The binder covers a largely helical face of a DUF1652 domain-containing protein from an unclassified Pseudomonas, along with nearby loops, including one at the start of the chain.

Target sequence: MFLSALELRNIIESSFLPKRCQCTLSPDLSMTVKVFADGETDQIDLLKTGIDAQQLNGCREINELIATLRSDLQNHYTEPGNTQGMRKAL

Starting binder sequence: SGPFLTLKEALEIIEEAKKAGIPLRVAYRAVDPNGDKAESVDPSEFSDDARALLLAWPEKDENGKPYWQVNLYIIKN

Modelled complex:
Amino acid sequence: MFLSALELRNIIESSFLPKRCQCTLSPDLSMTVKVFADGETDQIDLLKTGIDAQQLNGCREINELIATLRSDLQNHYTEPGNTQGMRKAL
Amino acid sequence: SGPFLTLKEALEIIEEAKKAGIPLRVAYRAVDPNGDKAESVDPSEFSDDARALLLAWPEKDENGKPYWQVNLYIIKN
Repeated sequence: MFLSALELRNIIESSFLPKRCQCTLSPDLSMTVKVFADGETDQIDLLKTGIDAQQLNGCREINELIATLRSDLQNHYTEPGNTQGMRKAL
Repeated sequence: SGPFLTLKEALEIIEEAKKAGIPLRVAYRAVDPNGDKAESVDPSEFSDDARALLLAWPEKDENGKPYWQVNLYIIKN
């Protein structure tokens, strides 16, 4: 394997620091990324489900995922009505 | 997809980007295959041959000015 599940989770979660991020991987290799709002809260700024971890085979694929997630996070902040649309797209 | 970079190769890529005037900020981190969270490290403490991943994505600073956030991950053995 290119990366272990633990290495992959740690890389993805740390790419959002200082924001809290929880990356979980199901037995069917479907991955979920939650990026939380700042502060002591369980409010979520970004939720992306259904990510196929089997496709994350190299640096390019991981970069594209992180860039996509960060772009989605910015759209959440710049267009107040977009939060529901982004979650529906999940 | 493809093999890891060596740490030396990753550092050379960063230096070439700086020489080209690309606005960037670099985070150096190490990851453990056994599950400890990624931690900030000094890359000089690692072998030139250490396995590395170089990730980069666009960001904006406090004034809205664009830069590249570069995260260099050193993969521990």

All structures and changes in binding described here are predictions, not measurements. Each design is built on, and compared with, the best so far, called the working design.

Problem: Binder loop residue Asp32 only grazes the target's Glu7 and Asn10. What does Asp32Thr do?

Solution: The change is predicted to be harmful and is dropped. Threonine grazes the same two residues, so the contacts do not explain the loss.

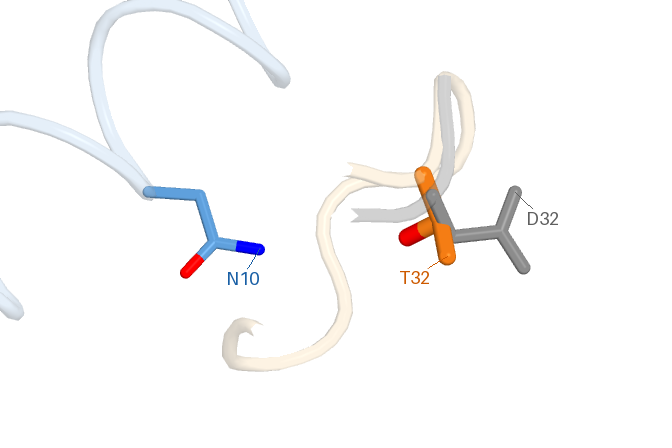
Asp32Thr near the target's Asn10, with the old side chain gray, the new one orange and target residues blue. Only one of the repeated predictions is pictured each time, with dashes for its possible hydrogen bonds; the discussion ignores those that don't recur across predictions.

Problem: On the binder's second strand, Leu55 rests on the target's Ile62 and Asn63, and Trp57 on its Ser15, Ile66 and Arg70. On the third, Ile75 brushes the target's Leu3 and Glu7. How do Leu55Ile, Trp57Tyr and Ile75Phe fare together?

Solution: They come out far behind in the prediction and are discarded. No reliable complex emerges. Reshaping three hydrophobic side chains may spoil the fit, but none can be singled out.

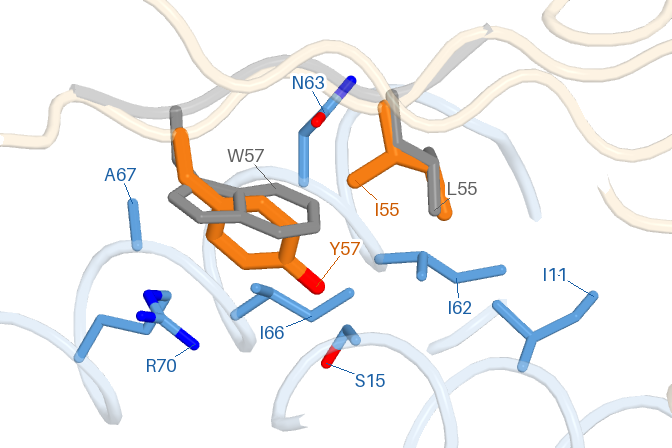
Leu55Ile and Trp57Tyr overlaid on the earlier pose, near the target's Ser15, Ile62, Asn63, Ile66 and Arg70.

Problem: Arg29, on the binder's first strand, hydrogen-bonds to the backbone of the target's Ser14. What follows from Arg29Gly?

Solution: It is predicted to be harmless but no advance, so arginine stays. Glycine makes no lasting contact, while binder Leu55 picks up the target's Cys59. The lost bond seems dispensable, perhaps because water can replace it.

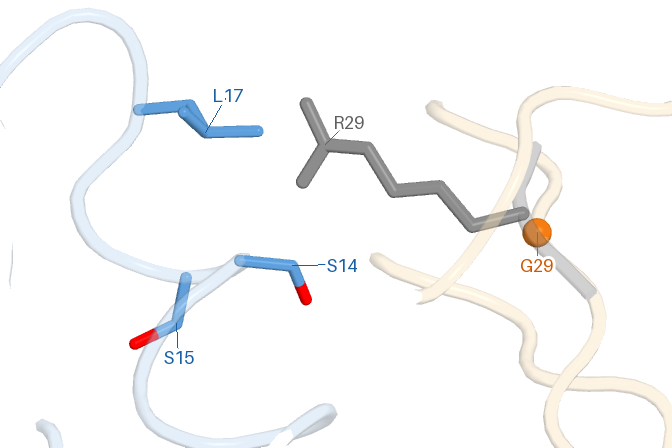
Arg29Gly beside the target's Ser14, Ser15 and Leu17.

Problem: Binder loop residue Pro33 lies against the target's Glu7. What about Pro33Glu?

Solution: The modelled interaction gets weaker, and proline is kept. The new residue's backbone hydrogen-bonds to the target's Ser4 and Glu7, but the change probably loosens the loop and brings two negative charges close together.

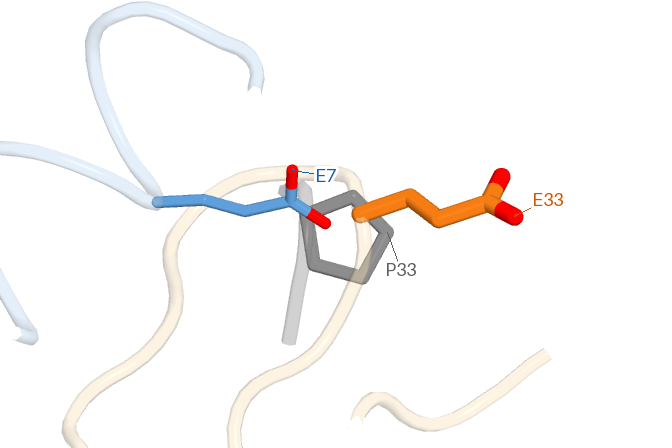
Pro33Glu at the target's Glu7, with the old binder overlaid on the new pose.

Problem: In the binder's loops, Ser1 has no lasting contact, Phe4 sits against the target's Phe2 and Leu3, and Ala38 skims its Asn10 and Ser14. What comes of Ser1Gln, Phe4Trp and Ala38Leu?

Solution: The set is predicted to be severely damaging and is rejected. The binder finds no dependable position. All three side chains grow, so crowding is a plausible cause.

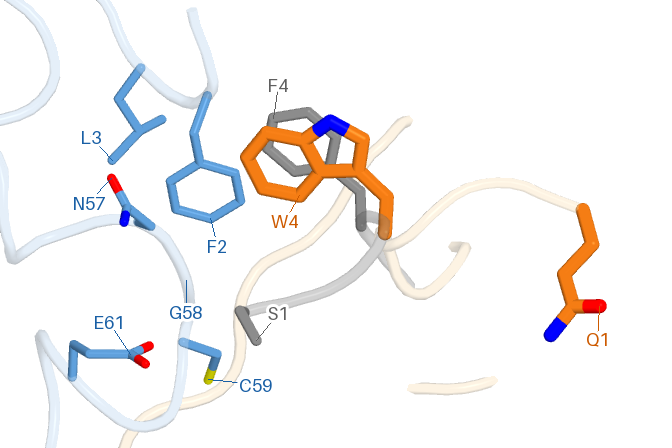
Phe4Trp and Ser1Gln overlaid on the earlier pose, near the target's Phe2, Leu3 and Cys59.

Problem: Binder loop residue Gly35 lightly touches the target's Leu6 and Asn10. How does Gly35Asn compare?

Solution: It comes out level in the prediction and is not adopted. Its backbone hydrogen-bonds to the target's Asn10 while binder Asp36 loses that bond, apparently an even trade. Binder Leu55 again reaches the target's Cys59.

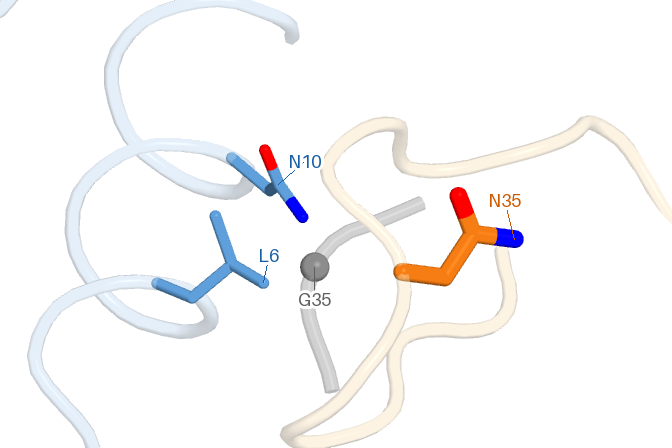
Gly35Asn beside the target's Leu6 and Asn10.

Problem: Ala30, on the binder's first strand, has no steady contact. Binder Asp32 grazes the target's Glu7 and Asn10, and Gly35 its Leu6 and Asn10. What happens with Ala30Val, Asp32Thr and Gly35Ala?

Solution: The combination is predicted to be helpful and becomes the working design. Val30 stays off the target, Thr32 grazes only Glu7, and Ala35 takes over Asp36's backbone bond to Asn10. Binder Leu55 gains the target's Cys59, while Pro33 loses its packing. Much of this also happens with Gly35Asn, so contacts explain little. Valine suits strands and alanine is less flexible than glycine, so the binder may be steadier. Notice that Asp32Thr, unfavorable alone, is carried along.

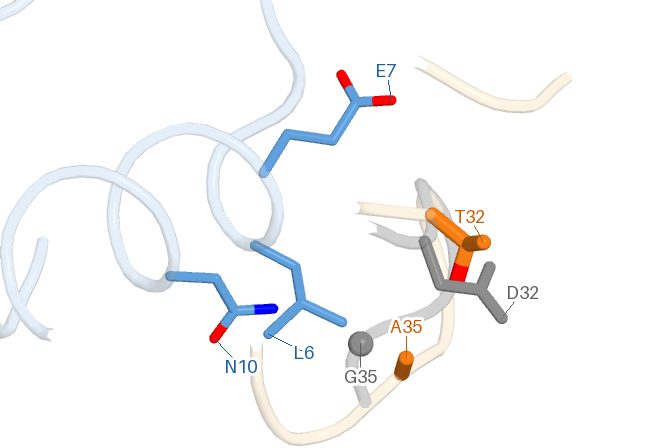
Gly35Ala and Asp32Thr near the target's Leu6, Glu7 and Asn10.

Problem: Along the binder's second strand, Leu53 presses on the target's Phe2 and Cys59, Leu54 brushes its Cys59 and Asn63, and Glu59 forms a salt bridge with its Arg70. What do Leu53Ser, Leu54Ala and Glu59Gln do?

Solution: The modelled interaction gets much weaker, and the working design stands. No trustworthy arrangement is found. Removing two hydrophobic side chains and a complementary charge probably takes away too much support.

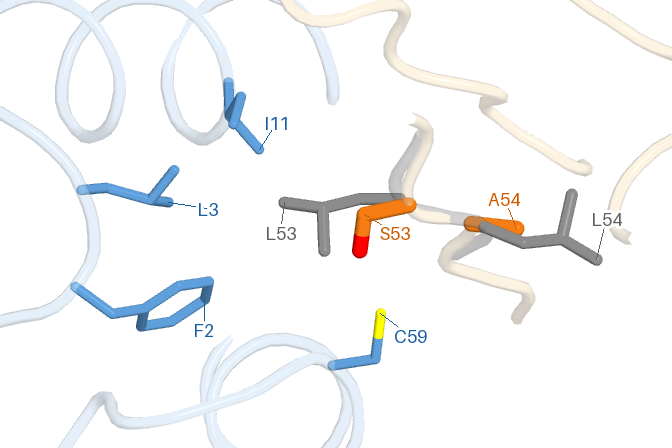
Leu53Ser and Leu54Ala overlaid on the earlier pose, near the target's Phe2, Leu3, Ile11 and Cys59.

Problem: Binder Arg29 now only skims the target's Ser14 and Leu17, and loop residues Asp36 and Lys37 its Asn10. How do Arg29Glu, Asp36Glu and Lys37Arg turn out?

Solution: They fall far behind in the prediction and are set aside. Yet Glu29 hydrogen-bonds to the target's Ser14, Glu36's backbone bonds to Asn10, Arg37 grazes Asn10 and Leu17, and Pro33 regains Glu7. These contacts leave the loss unexplained; more hydrogen bonds need not mean a better design.

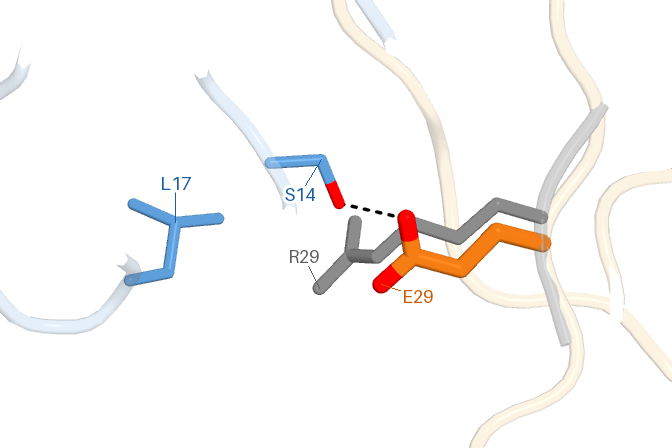
Arg29Glu beside the target's Ser14 and Leu17.

Problem: Binder Phe4 rests on the target's Phe2 and Leu3, and Ala56 bonds through its backbone to the target's Asn63. Third-strand Tyr73 lies on the target's Ile11 and hydrogen-bonds to that residue's backbone and to Ser14. What of Phe4Ile, Ala56Gly and Tyr73Phe?

Solution: Together they are predicted to be very harmful, and none is kept. Ile4 holds only Phe2. Phe73 touches Ile11 and Ser14 but, lacking a hydroxyl, loses both bonds. Gly56 keeps its bond, and binder Leu53 gains the target's Ile11 as Leu55 loses Cys59. Lost polar anchoring and a more flexible strand may both contribute.

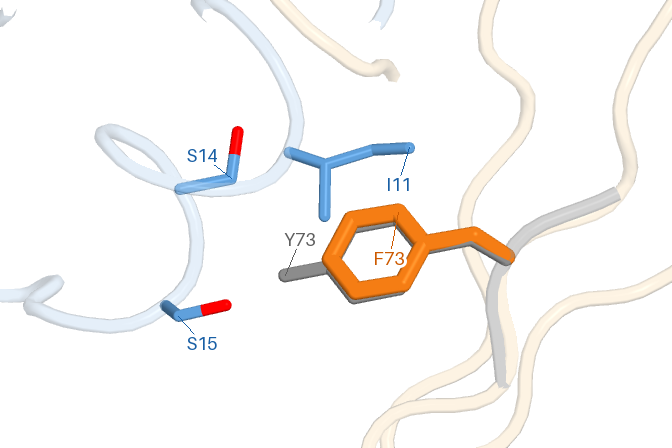
Tyr73Phe at the target's Ile11, Ser14 and Ser15, with the old binder overlaid on the new pose.

Problem: Binder Arg29 skims the target's Ser14 and Leu17, Ala35 bonds to its Asn10, and Leu55 nestles among its Cys59, Ile62 and Asn63. Where do Arg29Lys, Ala35Gly and Leu55Met lead?

Solution: The prediction puts them far behind, so the working design remains. No convincing complex forms. Methionine may fit less snugly than leucine, and glycine may slacken the loop.

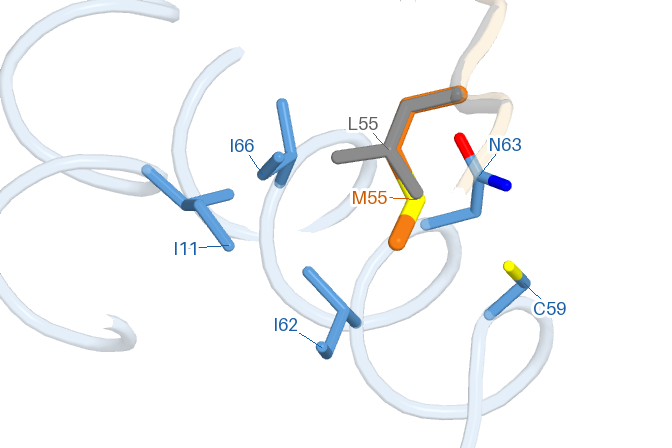
Leu55Met overlaid on the earlier pose, near the target's Cys59, Ile62, Asn63 and Ile66.

Problem: Binder Glu59 lies against the target's Arg70 in a salt bridge. What is the effect of Glu59Arg?

Solution: This single change is predicted to be highly damaging, and glutamate stays. Two positive charges now sit close together, so repulsion likely replaces attraction. Binder Pro33 regains the target's Glu7 and Asp36's backbone bonds to its Arg9, without making up the loss.

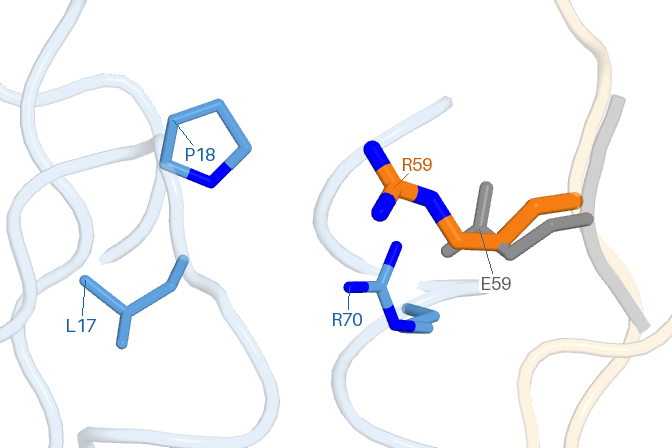
Glu59Arg near the target's Leu17, Pro18 and Arg70.

Problem: Binder Ile75 just reaches the target's Leu3 and Glu7. What does Ile75Val bring?

Solution: The modelled interaction gets stronger, and this becomes the working design. Valine makes the same light contacts, and binder Pro33 settles back onto the target's Glu7. Losing one methyl group may let the surfaces seat better while keeping a branched side chain suited to a strand.

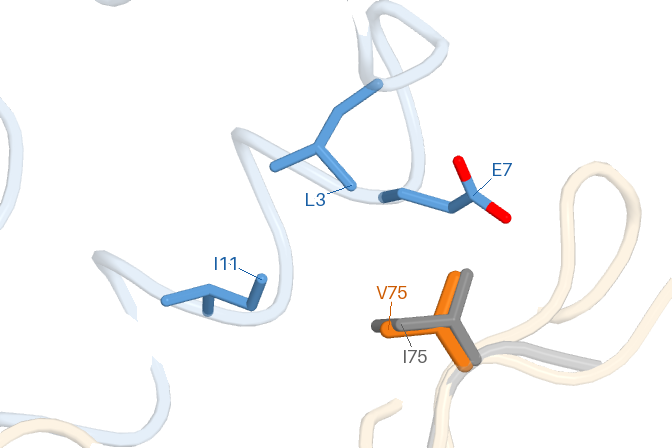
Ile75Val near the target's Leu3, Glu7 and Ile11.

Problem: Binder Leu53 covers the target's Phe2, Leu3 and Cys59, Tyr73 bonds to its Ile11 and Ser14, and Val75 brushes its Leu3 and Glu7. How do Leu53Ile, Tyr73Phe and Val75Leu compare?

Solution: They come out behind in the prediction and are dropped. Ile53 keeps the same partners and Leu75 presses on Leu3, but Phe73 only rests on Ile11, and binder Ala38 loses its packing on the target's Asn10. The missing hydroxyl is a suspect, though not tested alone.

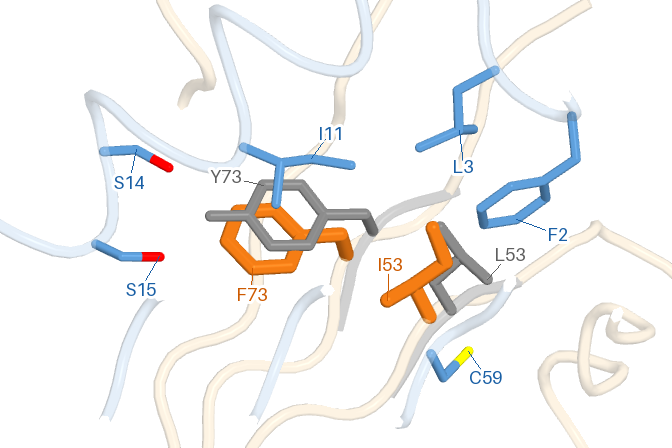
Leu53Ile and Tyr73Phe near the target's Phe2, Leu3, Ile11, Ser14 and Cys59.

Problem: Binder Thr32 grazes the target's Glu7, Leu53 covers its Phe2, Leu3 and Cys59, and Ala56 bonds to its Asn63. What results from Thr32Asp, Leu53Ile and Ala56Trp?

Solution: The trio is predicted to be harmful and is not retained. Asp32 grazes Leu6 and Glu7. Trp56 keeps the backbone bond to Asn63, binder Leu54 adds another, and Val75 packs against Leu3. However, Ile53 loses Phe2 and Leu55 loses Cys59, and that thinner hydrophobic packing may outweigh the gains.

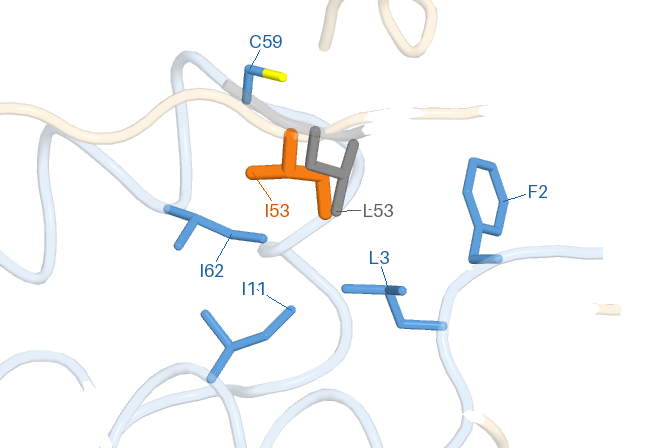
Leu53Ile near the target's Phe2, Leu3, Ile11, Cys59 and Ile62.

Problem: Glu12, in the binder's helix, has no lasting contact. Binder Leu55 meets the target's Cys59, Ile62 and Asn63, and Tyr73 bonds to its Ile11 and Ser14. What about Glu12Ser, Leu55Ile and Tyr73Phe?

Solution: The modelled interaction weakens, leaving the working design in place. Ser12 stays clear of the target, Ile55 trades Cys59 for Ile66, and Phe73 touches Ile11 and Ser14 without hydrogen bonds. Binder Leu54 gains a backbone bond to Asn63, while Ala38 loses Asn10. The hydroxyl is again a suspect, as is the shifted packing.

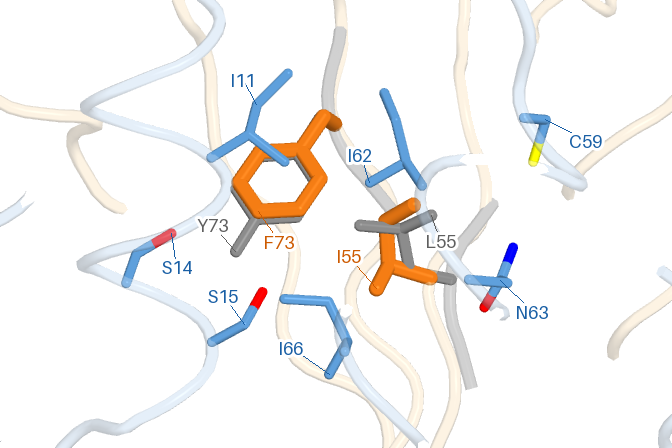
Leu55Ile and Tyr73Phe near the target's Ile11, Ser14, Ile62 and Ile66, with the old binder overlaid on the new pose.

Problem: Binder Thr32 grazes the target's Glu7, Ala35 bonds to its Asn10, and Val75 brushes its Leu3 and Glu7. How do Thr32Asp, Ala35Gly and Val75Ile fare?

Solution: They are predicted to be strongly damaging and are discarded. The backbones of Asp32 and Gly35 both bond to Asn10, Ile75 grazes Glu7 and Ile11, and Tyr73 bonds to the target's Ser15. But binder Pro3 loses the target's Phe2, and Ala38 its Asn10. This is the starting binder plus Ala30Val, which suggests that valine alone cannot account for the earlier gains.

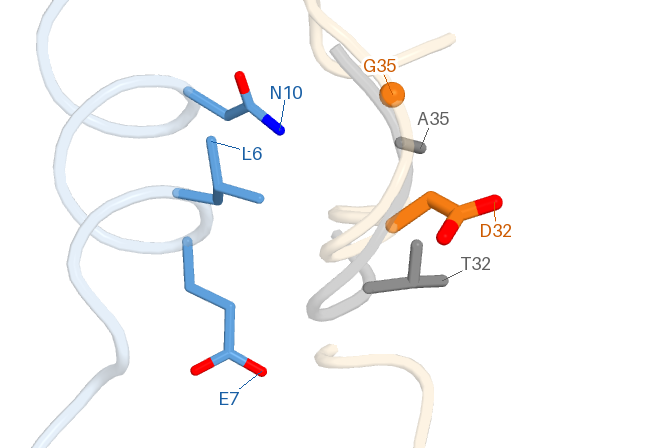
Ala35Gly and Thr32Asp near the target's Leu6, Glu7 and Asn10.

The best design overall carries Ala30Val, Asp32Thr, Gly35Ala and Ile75Val. It comes out far ahead of the start in the prediction, with a confidently modelled interface.

Final binder sequence: SGPFLTLKEALEIIEEAKKAGIPLRVAYRVVTPNADKAESVDPSEFSDDARALLLAWPEKDENGKPYWQVNLYIVKN

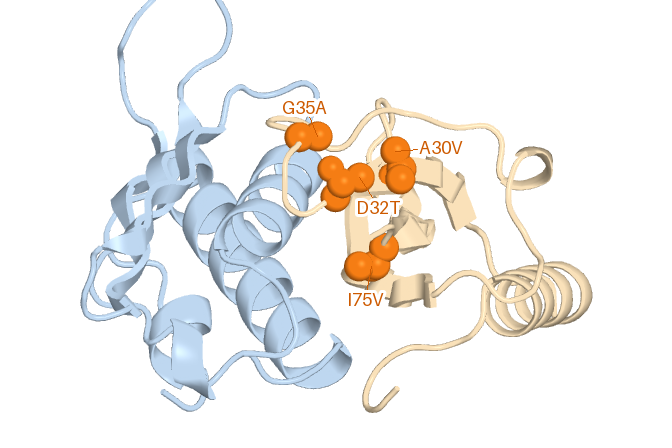
The whole final complex, with the target pale blue, the binder pale orange and side chains that differ from the start as orange spheres.

What does this target want? The predictions favor hydrophobic cover for its Phe2, Leu3, Cys59 and Ile62, supplied by binder Pro3, Phe4, Leu53 and Leu55, and a broad ring, Trp57, across its Ser15, Ile66 and Arg70. Binder Val31 and Tyr73 cover the target's Ile11, with the tyrosine hydroxyl bonding to Ile11's backbone and Ser14. The backbones of binder Ala35 and Ala56 hold the target's Asn10 and Asn63. These preferences rest on modelled contacts and grouped changes.

Single changes give firmer guidance: the predictions favor a negative side chain at binder position 59, facing the target's Arg70, proline over glutamate at 33, and valine over isoleucine at 75, while Arg29 appears dispensable. They argue against placing like charges opposite the target's Arg70 or Glu7 and, less certainly, against removing the Tyr73 hydroxyl, reshaping the leucines at 53 and 55, or giving up packing for extra hydrogen bonds.